User: How can a small helical protein grip a surface where hydrophobic side chains lie among polar groups and many glutamates? My target is a BTB domain-containing protein from Bilateria.

Target sequence: HVRDSKKKGSKTIAAEDKDQRTVTVNPSHTGKAFKVMNELRSKRLLFDVVIVAEDVEIEAHRVILAACSPYFCAMFTGDMTESKAKKIEIKDVDGQTLSKLIDYIYTAEIEVTEENVQVLLPAASLLQLMDVRQNCCDFLQSQLHPTNCLGIRAFADLHTCTELLQQANAYAEQHFPEVMLGEEFLSLSLDQVCSLISSDKLTVSSEEKVFEAVISWINYEKESRLEHMAKLMEHVRLPLLPRDYLVQTVEEEALIKNNNTCKDFLIEAMKYHLLPLDQRQLIKNPRTKPRTPVSLPKVS

Starting minibinder: MSEELREIVERLRKAGRRYSKRFGGIPEETAERATEEAIRRALRAMAGRYDPDELLRPLLLDLFFALRGVERAARR

Predicted starting complex, target first:
């Protein structure tokens, strides 16, 4: 919490402490220092380490790298060979990305783009530059699109970006009718398809789309996926389909006809339609529960 | 190249054609060249260290952005 503590022409922020004396803070001090530190780097003055990735070599200052990056702090203050070496090689980062992150350390500025985000995020994670990592996640969230959201979800999962993963998954649920048409959906594993189509938040105009998605997924690699038909049908809410659709489309589907468990699900759905409405309401079955999609957020 | 990698490359090519149709305004030959360049770039980045099944969708994301960049450049 900032206290009012100074009568100078520039703003000074006092540190808050209970029952304490006022401390004067000059908020521009660190920014001015980092501008000079970056000038020293540009002029190749006072550097004491060379950071190497691929064929890129970057002269830098150990104390500045350590101050901004716990990765470098651990490296330079440890007892290992790297703590005393003049050149340090970073093997899991490309040279351009390393250069941008070193620039960020000195300038607090980083440009996140479609072209660099997938290499920038893991590199920032390696160097423990968590604000840059968050900037990458925020950028990807702003780029969500029905065609790319499963790709963003997979990237977030690969790099353990938990909030972005949840955001991309919610986006895929909200845009399912378009999402189900893409290679990204058709290449999902069985468990991933089941997780997506089982969701109460799935936004579809009718359960027909979910049935279509399952059929499409199976047919994409039919020989290897046919055995999974029954597990997928568990998550298609057949009782909520119109009677005409059940009889004219679902019953006539060869993938249903050739699978006894799928026929049991169809019988379940037909029995549901035969019950009076007051008896339907007593059924506690995941397949008879209407979905409760979340309203789409306003997108500019 | 392994059979698994060939399959992934073919899936990326298929996705590239789908993305270019969705964006529109990209000549087919230009879209094919951009797709092949994105694939080569991805394969070099993965060299010697990858699980093909875990990497397909991140590679599709990279391809999507590459083709959107080409479409935006073509509209200027």
């Amino acid at each position: 919490h900032v206290r009012d503590s100074k009568k100078k022409g520039s703003k000074t922020i006092a540190a808050e402490d209970k029952d304490q004396r006022t401390v004067t803070v000059n908020p521009s001090h660190t920014g001015k220092a980092f501008k000079v530190m970056n000038e020293l780097r540009s002029k190749r003055l006072l550097f004491d380490v060379v950071i190497v990735a691929e064929d890129v070599e970057i002269e830098a200052h150990r104390v500045i790298l350590a101050a901004c990056s716990p990765y470098f702090c651990a490296m330079f203050t440890g007892d290992m060979t790297e703590s005393k070496a003049k050149k340090i090689e970073i093997k899991d980062v490309d040279g351009q990305t390393l250069s941008k992150l070193i620039d960020y350390i000195y300038t607090a500025e980083i440009e996140v783009t479609e072209e660099n985000v997938q290499v920038l995020l893991p590199a920032a994670s390696l160097l423990q530059l968590m604000d840059v990592r968050q900037n990458c996640c925020d950028f990807l969230q702003s780029q969500l699109h029905p065609t790319n959201c499963l790709g963003i979800r997979a990237f977030a999962d690969l790099h353990t970006c938990t909030e972005l993963l949840q955001q991309a998954n919610a986006y895929a649920e909200q845009h399912f009718p378009e999402v189900m048409l893409g290679e990204e959906f058709l290449s999902l594993s069985l468990d991933q398809v089941c997780s997506l189509i089982s969701s109460d938040k799935l936004t579809v105009s009718s359960e027909e789309k979910v049935f279509e998605a399952v059929i499409s997924w199976i047919n994409y690699e039919k020989e290897s996926r046919l055995e999974h038909m029954a597990k997928l049908m568990e998550h298609v809410r057949l009782p909520l389909l119109p009677r005409d659709y059940l009889v004219q489309t679902v019953e006539e589907e060869a993938l249903i006809k050739n699978n006894n468990t799928c026929k049991d699900f169809l019988i379940e759905a037909m029995k549901y339609h035969l019950l009076p409405l007051d008896q339907r309401q007593l059924i506690k079955n995941p397949r008879t529960k209407p979905r409760t999609p979340v309203s789409l957020p306003k997108v500019s | 190249m392994s059979e698994e990698l060939r399959e992934i490359v073919e899936r990326l090519r298929k996705a590239g054609r789908r993305y270019s149709k969705r964006f529109g305004g990209i000549p087919e030959e230009t879209a094919e060249r951009a797709t092949e360049e994105a694939i080569r770039r991805a394969l070099r980045a993965m060299a010697g260290r990858y699980d093909p099944d875990e990497l397909l969708r991140p590679l599709l994301l990279d391809l999507f952005f590459a083709l959107r960049g080409v479409e935006r450049a073509a509209r200027r």

Expert: It has to cover nonpolar surface while accommodating the charges nearby. All structures and outcomes here are computed predictions, without experimental confirmation.

Initially, binder helix 3 sets L61 against target G151 and I152, F64 against H145, and F65 against L140. Binder R68 and R72 form salt bridges with target E114, and helix 1 adds further contacts. Numbers above 76 always belong to the target. Each candidate is compared with the template, the best design so far.

User: If you tried L60V and D62E in the binder, what would you anticipate?

Expert: A decline in predicted binding. In helix 3, L60 rests against target E183 and E184, while D62 grazes Q118. Valine shortens the reach and glutamate keeps a negative charge near an acidic surface. Either might hurt, but the candidate cannot be placed reliably.

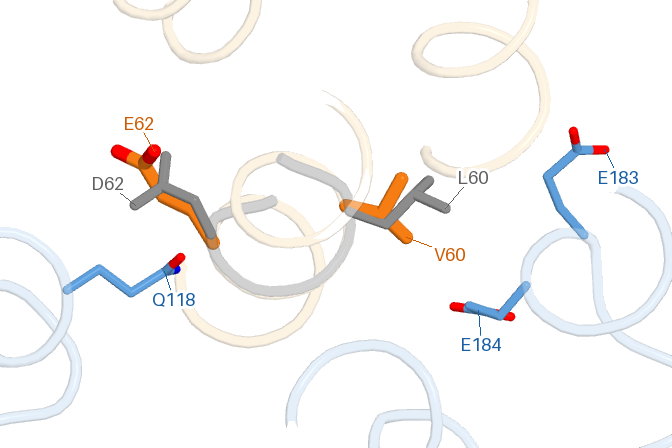
L60V and D62E on the template's pose near target Q118, E183 and E184, with old side chains gray, new ones orange and target residues blue. The close-ups each come from a single predicted structure, whose polar contacts are dashed; a bond that most other predictions lack is treated as absent in the text.

User: Do P58L and F65R improve complementarity?

Expert: No, predicted binding worsens. Binder P58 meets target A154, and F65 covers E114, L140 and Q143. The new contacts are uncertain, though a charged arginine plausibly suits L140 less well than a phenyl ring.

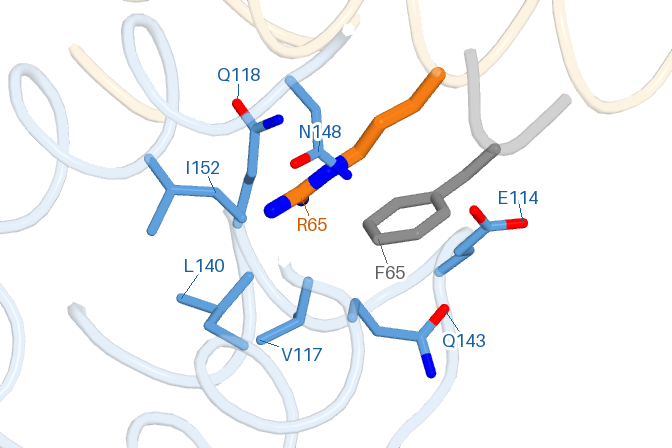
F65R beside target E114, L140 and Q143.

User: Would R18M, L56F and P58S bind better or worse than the template?

Expert: Worse, by prediction. R18 in helix 1 skims target G182 and E183, and L56 in helix 3 skims S187. Losing a positive charge or proline's contact with A154 could matter, but no dependable pose emerges to tell.

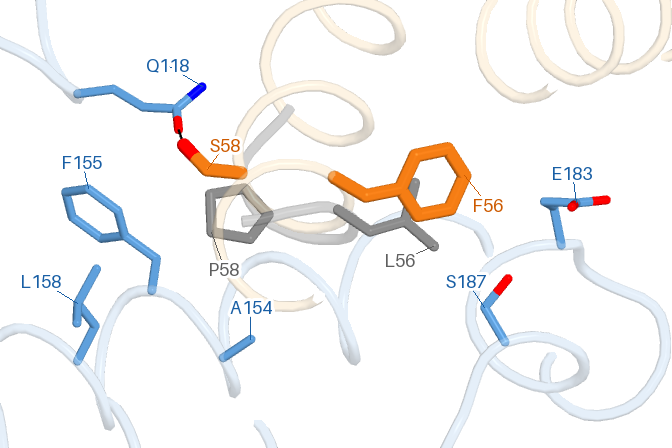
P58S and L56F near target A154, F155 and S187.

User: With R22K and P58R, would you call the binder stronger or weaker?

Expert: Weaker, as modelled. R22 in helix 1 lies against target H145, hydrogen-bonds to T147 and pairs with E178. Lysine keeps the charge with different geometry, while arginine adds bulk at 58. Where either settles is unresolved.

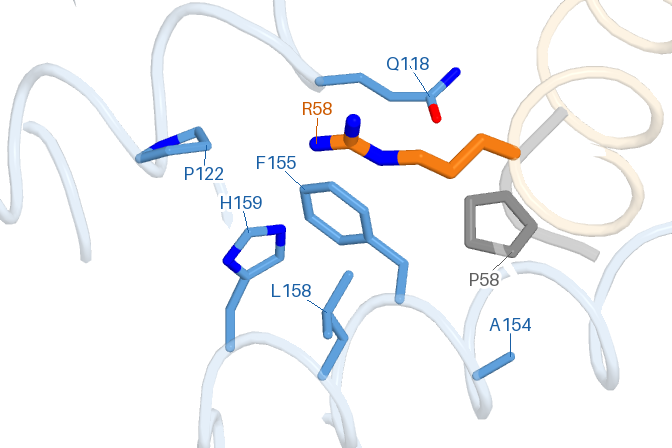
P58R near target A154, F155 and L158.

User: Which better describes F64T with F65T, a stronger binder or a weaker one?

Expert: A weaker one is predicted, with no trustworthy placement. The two rings cover target residues including H145, T147 and L140. Small, polar threonines probably cover less, and they favor helices poorly.

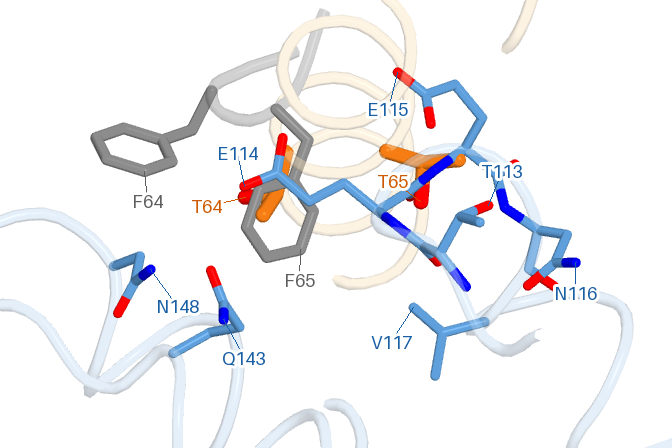
F64T and F65T on the template's pose, near target E114, Q143 and N148.

User: Might L60E, L61M and F64V bind more poorly?

Expert: Yes, poorer binding is expected. Binder L61 nestles among target Q118, N148, G151 and I152, and methionine's fit is unknown. Glutamate at 60 could repel target E183 and E184, while valine shrinks position 64. Their effects cannot be separated.

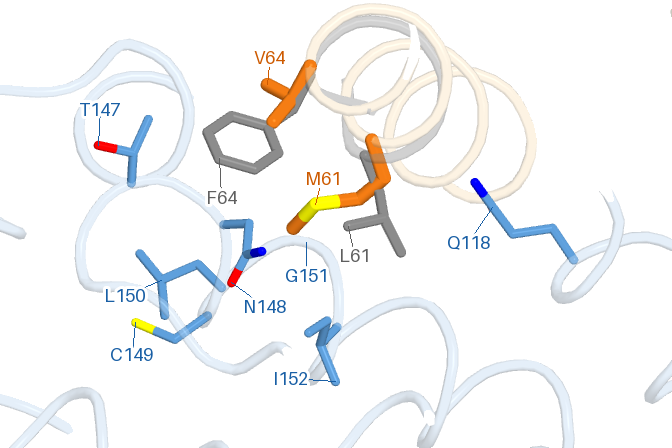
L61M and F64V on the template's pose, near target T147, N148, G151 and I152.

User: What would you anticipate from L55K and D62L?

Expert: A predicted decline. These helix 3 positions only brush target L158 and Q118, respectively, and the candidate's placement is uncertain. The contacts don't explain the loss.

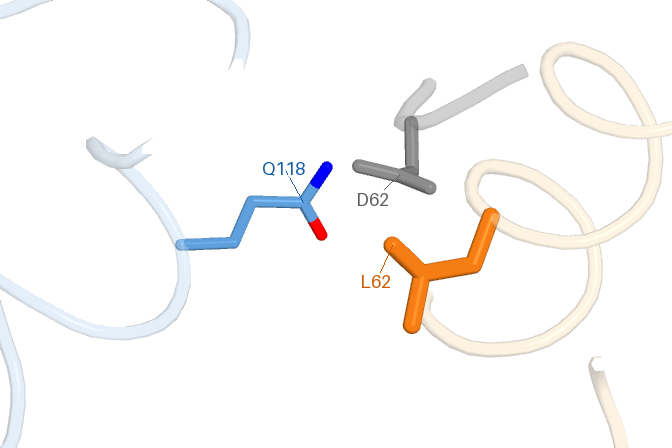
D62L beside target Q118.

User: Do R22T and L56A improve the fit?

Expert: No, predicted binding is about unchanged, and the template stays. The pose differs: T22 lightly touches target Q96 and E115 in place of arginine's partners, and A56 has no persistent contact. The new arrangement may offset the lost salt bridge to E178.

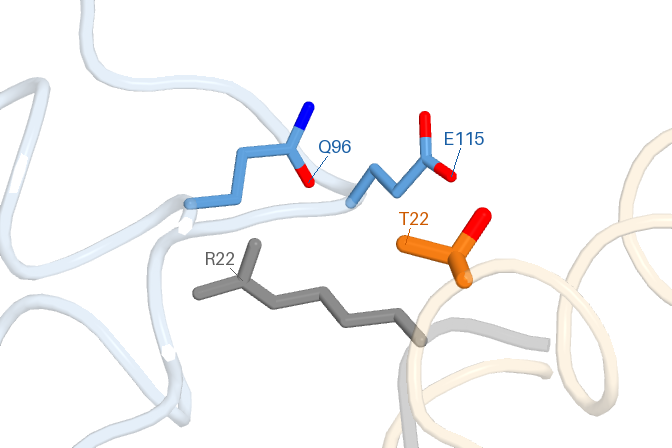
R22T near target Q96 and E115, with the old binder laid onto the new pose.

User: Would R22L, E54S and R72K bind better or worse?

Expert: Worse in the prediction, with no settled pose. Leucine cannot make R22's polar bonds, lysine may alter R72's bridge to target E114, and E54 scarcely reaches L158. Since the previous candidate tolerates losing R22, that loss alone is an incomplete explanation.

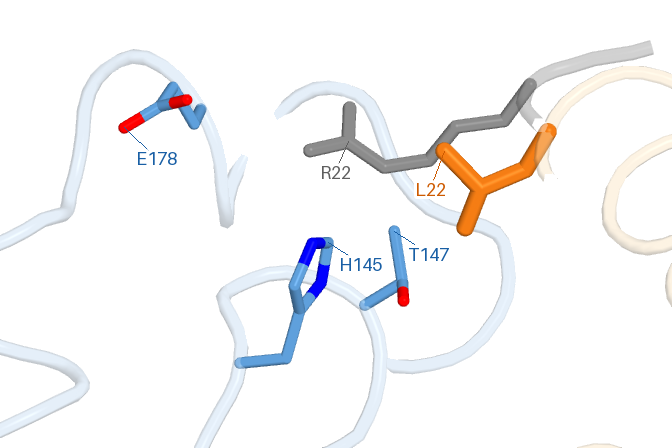
R22L beside target H145, T147 and E178.

User: Would F64Y and F65E make a stronger or weaker binder?

Expert: Weaker, as computed. Tyrosine adds a hydroxyl to the ring by target T147 and N148, while glutamate replaces the ring by L140 and E114. Repulsion from E114 is plausible, though the new geometry is unreliable.

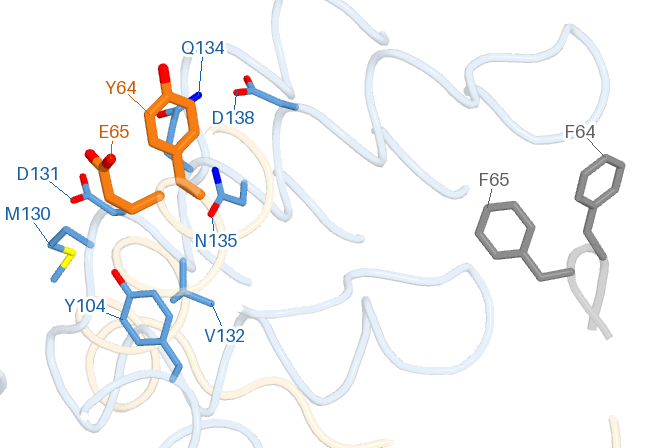
F64Y and F65E on the template's pose, with target Y104, M130, D131 and N135.

User: Might F64W with R68P bind more poorly?

Expert: Yes, that is the prediction. Proline removes R68's salt bridge to target E114 and hydrogen bond to Q143, and may distort helix 3. Without a credible pose, tryptophan's fit cannot be judged.

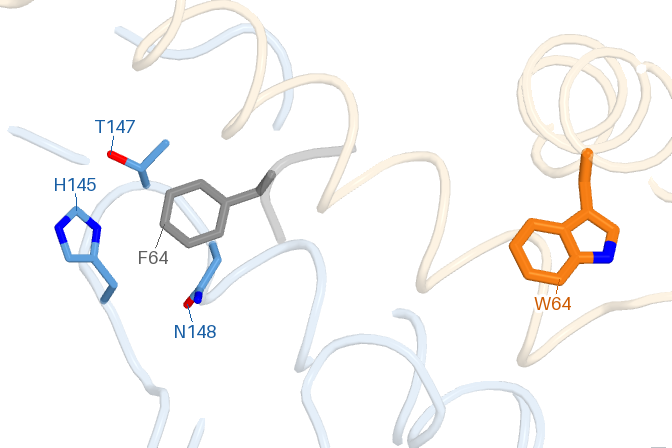
F64W on the template's pose, beside target H145, T147 and N148.

User: What would you anticipate from F23Y, M46F and D53S?

Expert: A large predicted improvement, so this candidate becomes the template. None of the three original residues holds a steady contact. Now Y23 in helix 1 leans on target E115, and F46 in helix 2 covers T147 and G182, while S53 in helix 3 stays unengaged. The rings may broaden the interface, but no substitution is tested alone.

The pose also shifts, moving binder P58 to target H145 and F64 to E114 and E115. Binder E7 escapes the like charge of target E221, while Y19 loses its hydrogen bond to E184 and R22 its bridge to E178.

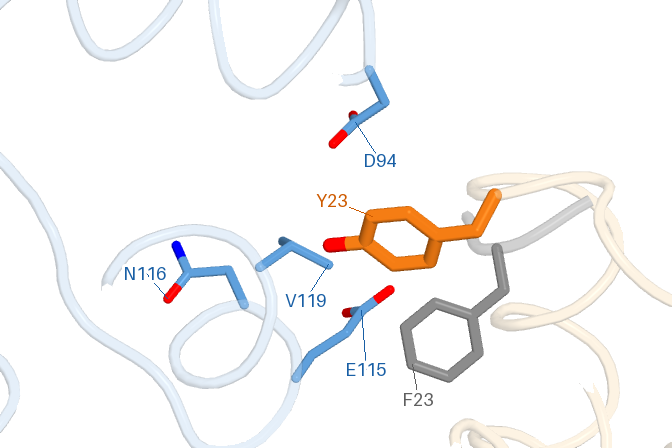
F23Y near target D94, E115 and V119, with the old binder laid onto the new pose.

User: Do Y19A, E54N and L55F improve complementarity in this template?

Expert: No, predicted binding worsens sharply, leaving the pose in doubt. Binder E54 now hydrogen-bonds to target H145, which the shorter asparagine may miss. Y19 just reaches target E115, and L55 skirts H145 and T147, so resizing those side chains could also contribute.

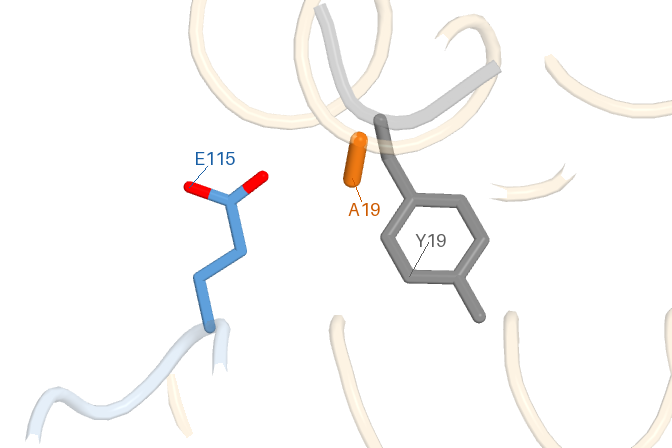
Y19A on the template's pose, beside target E115.

User: Would P58Q with L61N bind better or worse?

Expert: Far worse, as modelled. Binder P58 rests on target H145, and L61 sits against E114, L140 and I152. No clear placement emerges, but polar asparagine is probably costly to bury among those hydrophobic side chains, and glutamine may lose proline's compact fit.

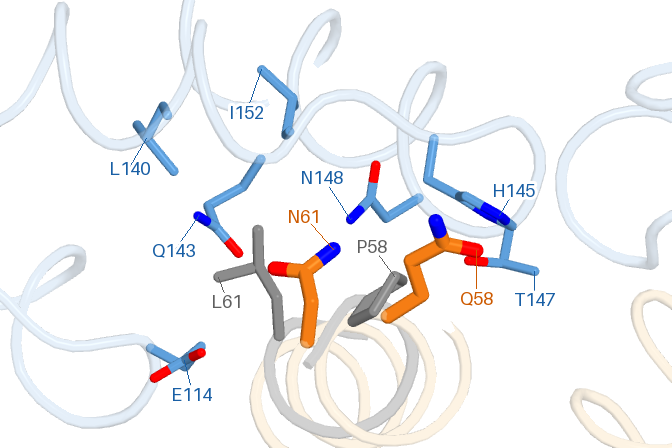
L61N and P58Q on the template's pose, near target L140, H145 and I152.

User: With D62A and F64L, would you call the result stronger or weaker?

Expert: Much stronger by prediction, and both substitutions are kept. Binder D62 lies near the like charge of target E184, whereas A62 fits against N148, suggesting relief of repulsion. L64 retains phenylalanine's contacts with target E114 and E115 and its backbone hydrogen bond to Q118, so a ring appears unnecessary in this pose.

Elsewhere, binder R18 gains a salt bridge to target E115, and R41 gains one to E183 plus a hydrogen bond to Y220. Neither substitution can take sole credit.

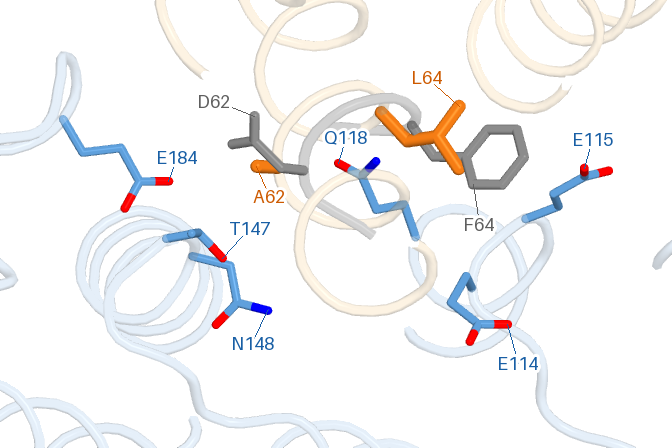
F64L and D62A near target E114, E115, N148 and E184.

User: Which design comes out best, and what does this target want?

Expert: The best carries F23Y, M46F, D53S, D62A and F64L, and is predicted to bind far better than the start, with a confidently modelled interface.

Final sequence: MSEELREIVERLRKAGRRYSKRYGGIPEETAERATEEAIRRALRAFAGRYDPSELLRPLLLALLFALRGVERAARR

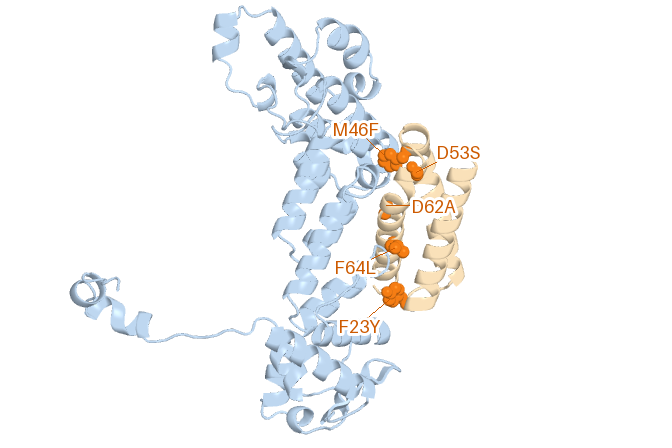
The final complex, with the target pale blue, the binder pale orange and side chains changed from the start as orange spheres.

The predictions favor a hydrophobic center on binder helix 3: L61 against target L140 and I152, F65 against G151, I152 and F155, and L64 alongside E114 and E115. Compact P58 and small, neutral A62 suit target H145 and N148.

Around that center, they favor aromatic rings, with binder Y23 on target V119, F46 on T147 and G182, and Y50 on H145. Arginines match the acidic rim, pairing binder R18, R41 and R57 with target E115, E183 and E114, respectively.

They disfavor polar or charged replacements at binder 61 and 65, acidic side chains facing target glutamates, replacing P58, and proline at 68. Each caution is an inference from substitutions made in groups, several of them before the pose shifts.